The target is the putative beta-lactamase-inhibitor-like PepSY-like domain-containing protein from Duncaniella dubosii.

Target sequence: MVYRTILSGSGVKSFSQNDSGYKVKITNGASLSFDTEYSWTFIDGNGVRLPEVIVYNQLPPALFNYLQGIEQQADVYAMSRDKTYYKLTMHDTIIIYEISTGKISYPDGKTLDT

Starting minibinder sequence: SNNIAAEILIYLIEYSGKPEGVAKFKKKIKKKAEKVKDKEEKEFLKKFIEVIDDPKKAQKVLFEYLKEEEKKSQ

Predicted complex (target, then binder):
């Protein structure tokens, strides 16, 4: 809802298309990328936490449930994905979720599990 | 302005597939389309409304509109 509130007064700042897909920049600095099939590949809040409703609706259920279990579902700043994994940019760390295995890892070693 | 386009994009990302949500947003966009003066923006909103139940088609309509708007700003 914070992200939705921020966008209430925002517009599309720029739009581009190439052979790999589409990029949209928002006037508040947020940016989004999509593949040629209109599936998002990158969502970046530009220093602002992504709305929890987007995180909930766009992540695999197992990954969202993991975040919720460690109370981090409202602390996602950017997300990227491809056929292999999801990458979450958190406040101080990065989380990788491997789609085929459901495996969660922290490539920089800064875990949020307690 | 591009405000409605950004709102539509966020709706498409946040869309949960719930029929009540689609109907509510459709009503909002119909009302905005009645108030819009720009012919191209009005035509875009009408096309979006026609395909709102198919998210992929709706996103295609949005991106074609944004592509044409970007050409105007060049």
């Amino acid at each position: 809802m914070v992200y939705r509130t921020i966008l209430s007064g925002s517009g599309v700042k720029s739009f581009s298309q190439n052979d790999s897909g589409y990029k949209v920049k928002i006037t508040n600095g947020a940016s989004l990328s999509f593949d040629t099939e209109y599936s998002w590949t990158f969502i970046d809040g530009n220093g602002v936490r992504l709305p929890e409703v987007i995180v909930y609706n766009q992540l695999p259920p197992a990954l969202f449930n993991y975040l919720q279990g460690i109370e981090q579902q409202a602390d996602v700043y950017a997300m990227s994905r491809d056929k292999t994994y999801y990458k979450l940019t958190m406040h101080d760390t990065i989380i990788i979720y491997e789609i085929s295995t459901g495996k969660i890892s922290y490539p920089d070693g800064k875990t949020l599990d307690t | 302005s591009n405000n409605i386009a950004a709102e539509i994009l966020i709706y498409l990302i946040e869309y949960s597939g719930k029929p009540e949500g689609v109907a509510k947003f459709k009503k909002k966009i119909k009302k905005k389309a009645e108030k819009v003066k720009d012919k191209e923006e009005k035509e875009f909103l009408k096309k979006f409304i026609e395909v709102i139940d198919d998210p992929k088609k709706a996103q295609k309509v949005l991106f074609e509109y944004l592509k044409e708007e970007e050409k105007k700003s060049q």

All structures and binding outcomes here are computed predictions, with no affinity measurements behind them.

The first trial makes N3R, I10Y and I13K in the starting binder, the initial parent. N3 hydrogen-bonds to the target's G11 backbone, I10 touches its L7, and I13 lies against its L32, I54 and Q58. The set is predicted to weaken binding greatly. R3 loses the hydrogen bond, Y10 reaches more hydrophobic residues, and K13 meets target F34, where burying a charge is probably costly.

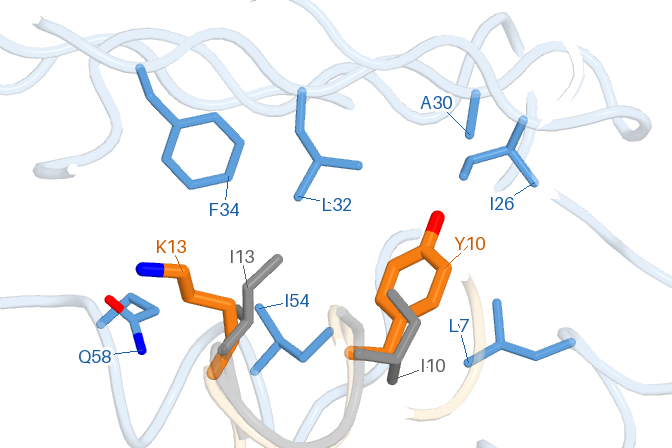
I13K and I10Y near target L7, L32, F34 and I54, with old side chains gray, new ones orange and target residues blue. Dashes in these pictures mark polar contacts in a single prediction; a bond that most other predictions lack is treated as absent in the text.

Next come I13W, E14M and F63L. I13 and E14 share the target's I54, while F63, on the binder's fourth helix, covers target F15, Y22, V24, F34 and Y38. The calculation strongly disfavors the combination. W13 and M14 keep hydrophobic partners, but L63 loses target F15 and V24, suggesting that leucine underfills this largely aromatic patch.

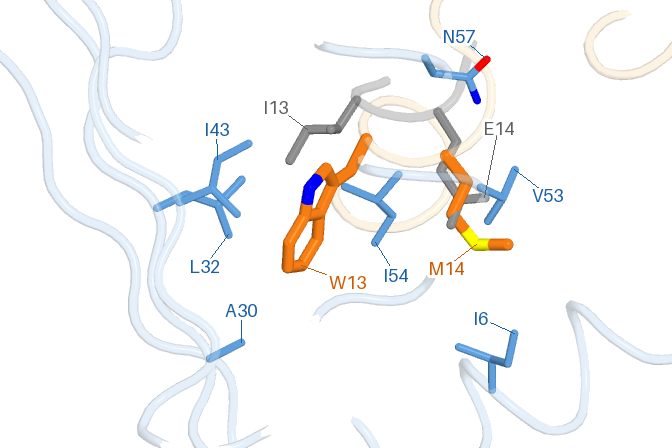
I13W and E14M near target L32, I43, V53 and I54.

The third trial combines I10L, Q59Y and S73A. I10 touches target L7, Q59 contacts target F34 and Y38 and hydrogen-bonds to the latter's backbone, and S73 has no lasting partner. Binding is predicted to improve, and this design becomes the parent. L10 adds target Y3, while Y59 trades the hydrogen bond for a ring against the same two aromatics. Either change could contribute.

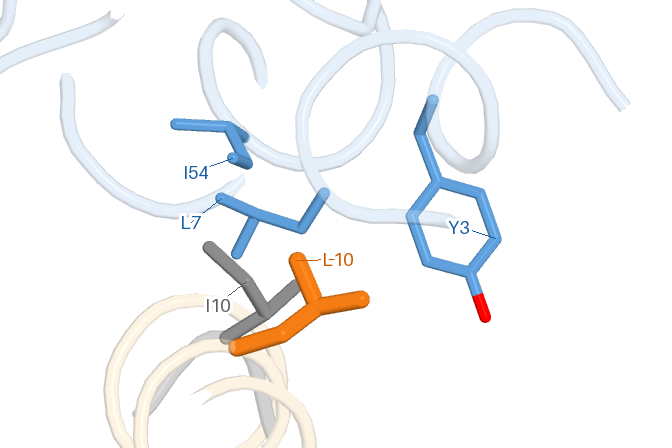
I10L near target Y3, L7 and I54.

A6F, F63N and L66F alter a contact with target G11, the binder's cover over the aromatic patch, and a contact with target V12 and F15, respectively. They are predicted to impair binding. F6 gains neighbors and F66 keeps its own, but N63 retains only target F15 and Y22. The binder shifts and loses its hold on target V53 and I54, perhaps because its hydrophobic face no longer fits.

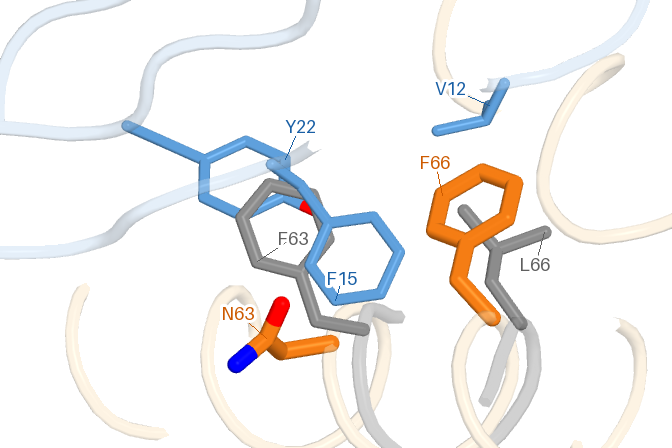
F63N and L66F near target V12, F15 and Y22, with the parent overlaid on the variant.

The fifth trial makes N2D, F63W and L66I. N2 grazes target G11 and V12, beside the surface that F63 and L66 occupy. Predicted binding weakens sharply. D2 has no stable contact, yet W63 and I66 keep all their predecessors' partners, so the contacts do not explain the size of the loss.

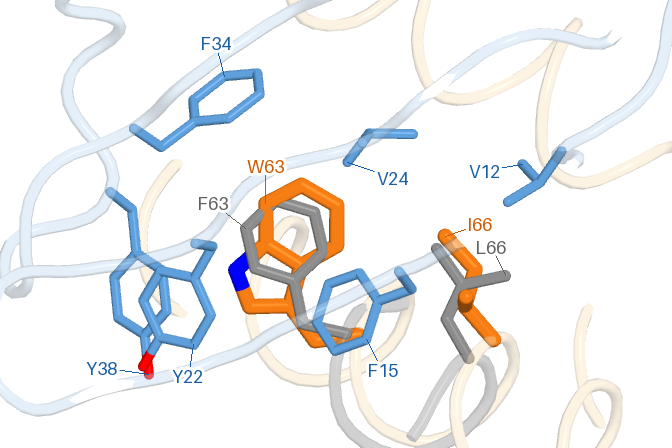
F63W and L66I near target V12, F15, Y22, F34 and Y38.

L66Y, K67H and E70P change three binder residues around the target's F15, with K67 also hydrogen-bonding to target Q17 and E70 to the F15 backbone. These substitutions are heavily disfavored by the calculation. Y66 loses target V12, H67 keeps only Q17, and P70 makes no lasting contact. Proline, lacking an amide hydrogen, may also disrupt the helix.

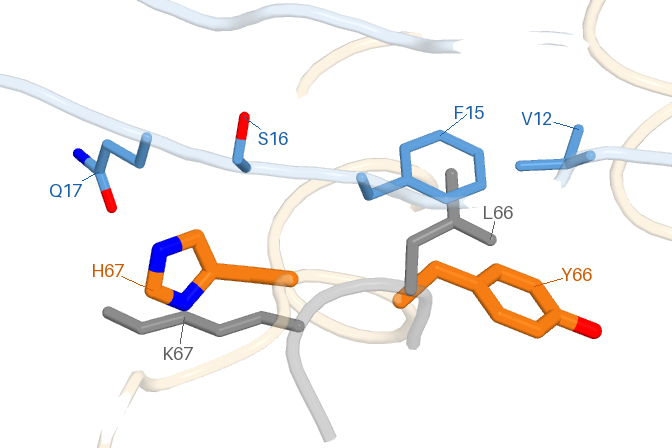
K67H and L66Y near target V12, F15 and Q17.

In the seventh trial, N3I replaces a residue skimming target S10 and G11, while Y59Q and F63D remove two rings from target F34 and Y38. A large drop in binding is predicted. The binder adopts a different pose, with I3 on target V12 and both Q59 and D63 touching only Y38. A hydrogen bond from D63 probably cannot repay the lost nonpolar contact.

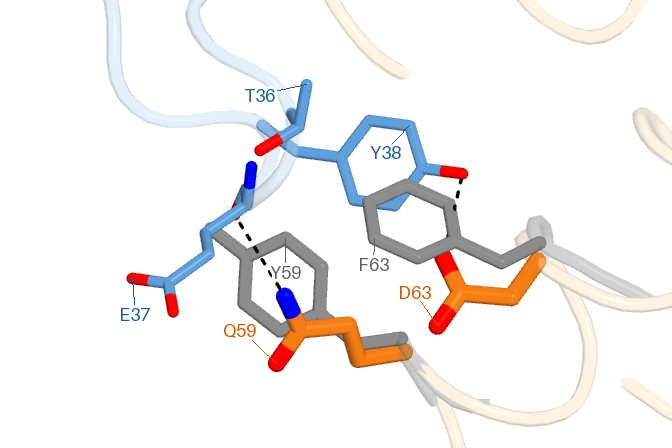
F63D and Y59Q near target E37 and Y38, with the parent overlaid on the variant.

N2D, A5V and F63S change two residues that brush target V12, along with the ring on the aromatic patch. The set is predicted to impair binding severely. The calculation finds no reliable placement for the binder, so new contacts cannot be assigned. Serine plausibly leaves the patch uncovered.

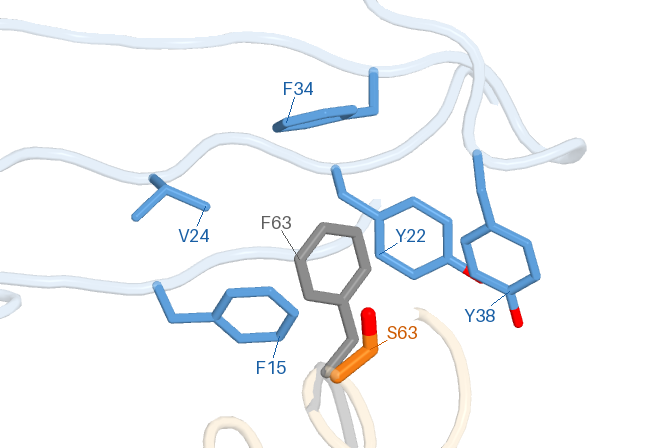
F63S near target F15, Y22, V24, F34 and Y38, with the variant laid onto the parent's pose.

The ninth trial brings A6Y, L10R and Y59R. A6 sits against target G11, L10 against Y3 and L7, and Y59 against F34 and Y38. Binding is predicted to weaken substantially. Y6 extends to target S10 and I26, but R10 only skims its partners, and R59 loses F34 while hydrogen-bonding to the Y38 backbone. Charged groups appear to suit these nonpolar sites poorly.

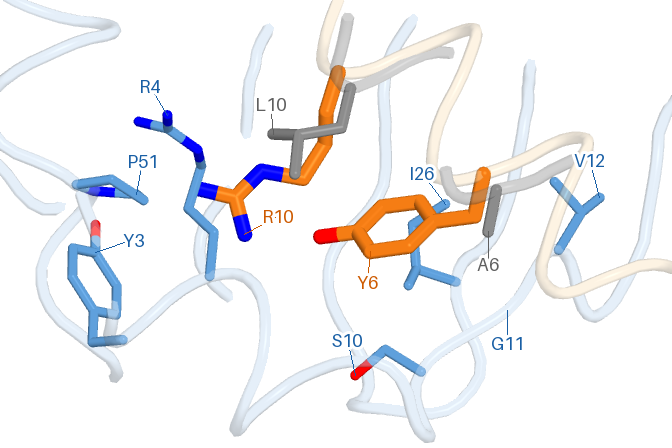
A6Y and L10R near target Y3, S10, G11 and I26.

L10G, K67Q and E70S shorten the side chain on target Y3 and L7 and the two that hydrogen-bond to target Q17 and F15. Predicted binding is about unchanged, and the parent stays. Both hydrogen bonds disappear and G10 makes little contact, while the binder's L9 picks up target L7 and its E14 bonds to the target's I6 backbone. The lost contacts seem dispensable or replaceable.

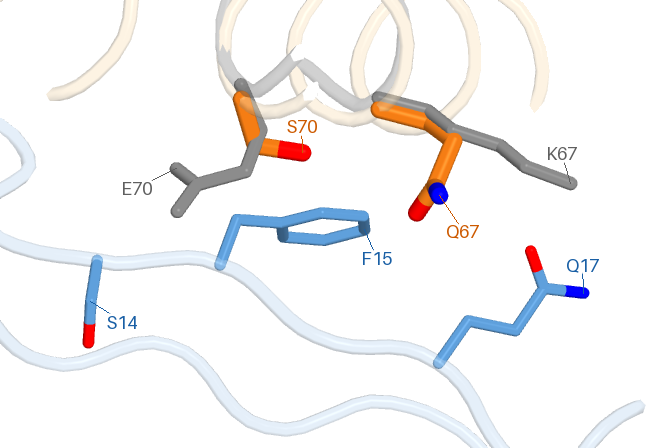
K67Q and E70S near target S14, F15 and Q17.

The eleventh trial makes N3D, V22G and Y59A. N3 grazes target S10 and G11, V22 in the binder's second helix has no regular partner, and Y59 touches target F34 and Y38. The calculation disfavors the variant. D3 behaves like asparagine, but A59 loses F34. The missing ring is a likely cause, although glycine could also loosen the second helix.

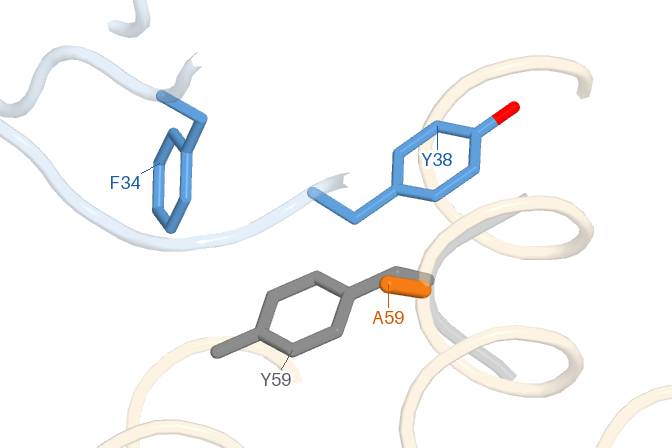
Y59A near target F34 and Y38.

I13F, E14R and K60I follow. I13 touches target I54, E14 lies along target Y3, V53 and I54, and K60 rests on target Y38. The prediction is essentially level, so none is kept. F13 reaches a hydrophobic cluster including target L32, F34, W40 and I43, and I60 keeps Y38. However, R14 loses Y3 and I54 and the binder's L9 loses F34, so gains and losses may cancel.

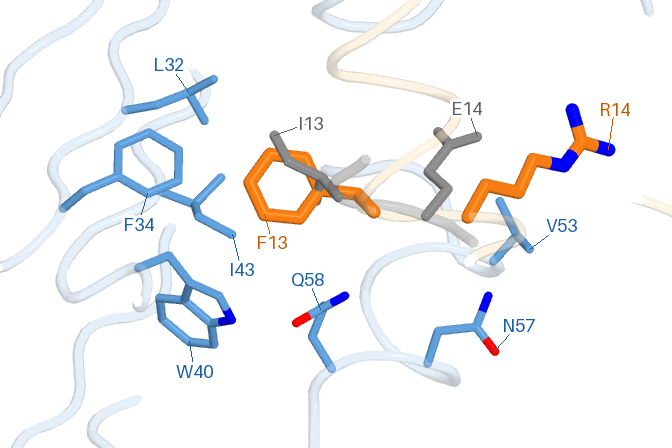
I13F and E14R near target L32, F34, W40, I43 and V53.

The thirteenth trial combines A5G, I13K and Y15F. A5 brushes target V12, I13 touches target I54, and the binder's Y15 has no steady partner. These are predicted to impair binding greatly. The pose shifts, K13 lies by target V53 and I54, and the binder's L9 leaves target V24 and F34. As in the first trial, lysine seems ill suited to this hydrophobic site.

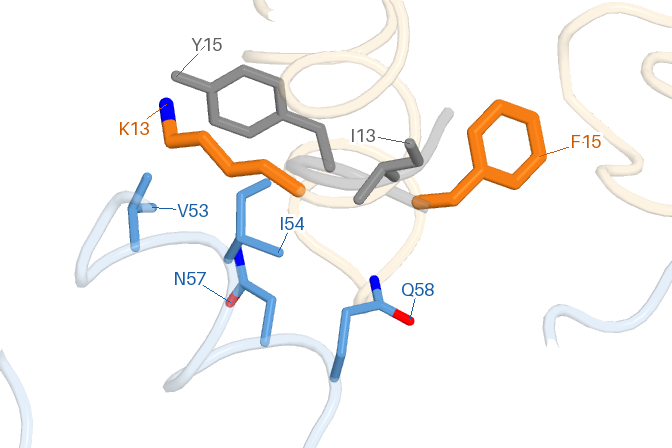
I13K and Y15F near target V53, I54, N57 and Q58, with the parent overlaid on the variant.

L10E, Y15Q and L66T replace the leucine on target Y3 and L7, the unengaged tyrosine, and the leucine on target V12 and F15. The calculation strongly disfavors them. E10 hydrogen-bonds to target T5, but T66 loses target F15 and the binder slides off V53 and I54. Making both leucine positions polar probably costs more than the new bond returns.

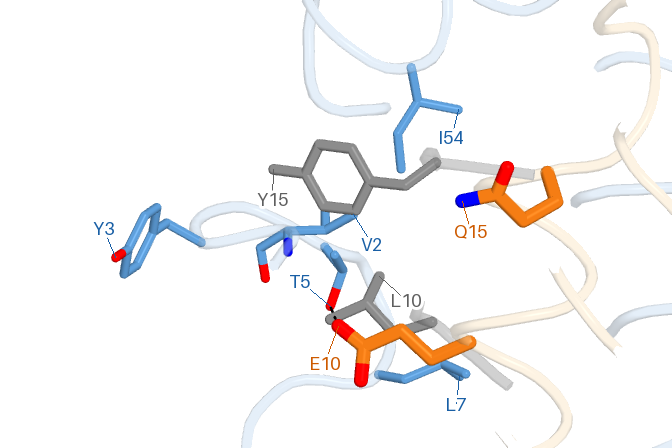
L10E and Y15Q near target Y3, T5, L7 and I54.

The fifteenth trial makes A6L, I13L and A58S. A6 touches only target G11, I13 contacts target I54 and hydrogen-bonds through its backbone to Q58, and the binder's A58 has no lasting contact. The set is predicted to strengthen binding and becomes the parent. L6 reaches target S10 and I26, L13 keeps the old contacts, and the binder's N2 forms a backbone hydrogen bond with target V12. Leucine may fill the space at position 6 more comfortably than the earlier rings, though no substitution is isolated.

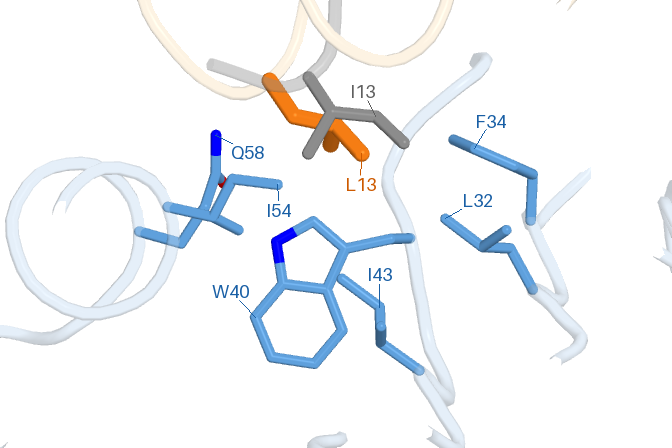
I13L near target L32, F34, I54 and Q58.

E7D and E34K alter binder residues without stable target contacts, while K67A shortens the lysine on target F15 and Q17. Little change in binding is predicted, and the parent is retained. A67 still touches F15, again suggesting that the hydrogen bond to Q17 is optional.

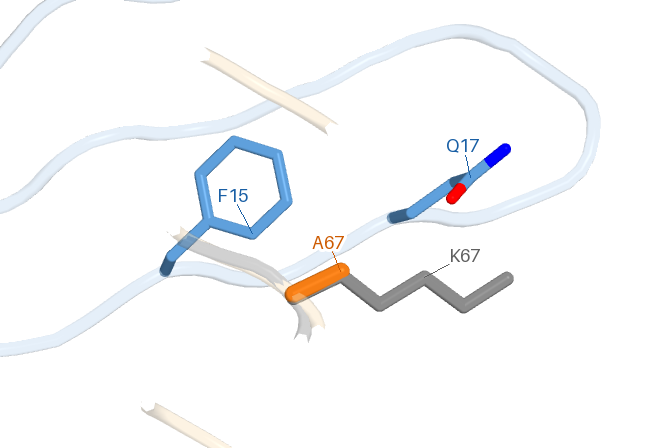
K67A near target F15 and Q17.

The seventeenth trial makes N3D, L13F and F63Y, where the parent skims target S10 and G11, touches I54 and covers the aromatic patch. Binding is predicted to weaken markedly. F13 enters the hydrophobic cluster but loses target I54 and Q58, and Y63 loses target F34. Since an earlier design tolerated F13, the added hydroxyl at 63 is a reasonable suspect, though the two rings may also be incompatible.

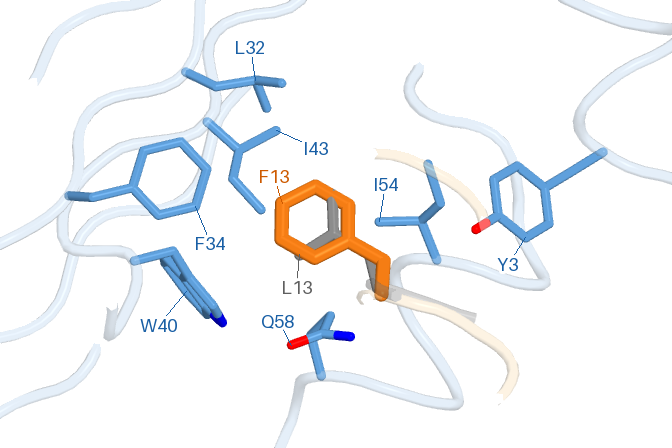
L13F near target L32, F34, W40, I43 and I54.

N3D then joins Y11F and A33I. N3 grazes target S10 and G11, and the other two have no steady partners. The calculation shows no clear preference, so the parent stands. All three positions remain marginal to the interface, suggesting that N3D contributed little to the earlier losses.

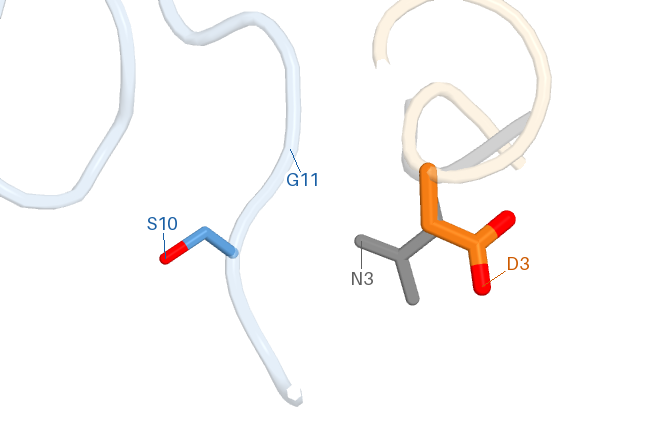
N3D near target S10 and G11.

The best design overall comes from the fifteenth trial. It carries A6L, I10L, I13L, A58S, Q59Y and S73A, has a confidently modelled interface, and is predicted to bind better than the start.

Final sequence: SNNIALEILLYLLEYSGKPEGVAKFKKKIKKKAEKVKDKEEKEFLKKFIEVIDDPKKSYKVLFEYLKEEEKKAQ

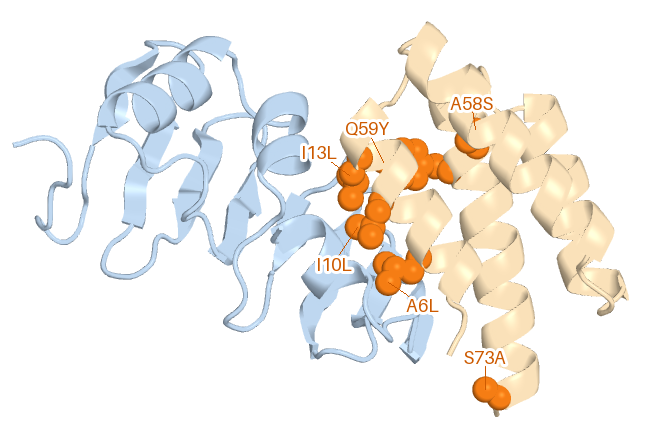
The final complex, with the target pale blue, the binder pale orange and side chains that differ from the start as orange spheres.

The predictions favor a hydrophobic face built from the binder's first and fourth helices. On the fourth, they favor F63 against target F15, Y22, F34 and Y38, Y59 against F34 and Y38, and L66 against V12 and F15. Every variant replacing one of these three is disfavored, even with similar side chains, although always alongside other substitutions.

On the first helix, the predictions favor leucine at 6 near target G11 and I26, at 10 near L7, and at 13 near I54. The unchanged L9 covers target V24, L32 and F34, and E14 lies along V53 and I54. The hydrogen bonds from binder positions 67 and 70 appear negotiable. The calculations argue against charges at binder positions 10, 13 and 59, rings at 6, proline at 70, and trading nonpolar contact for an extra hydrogen bond.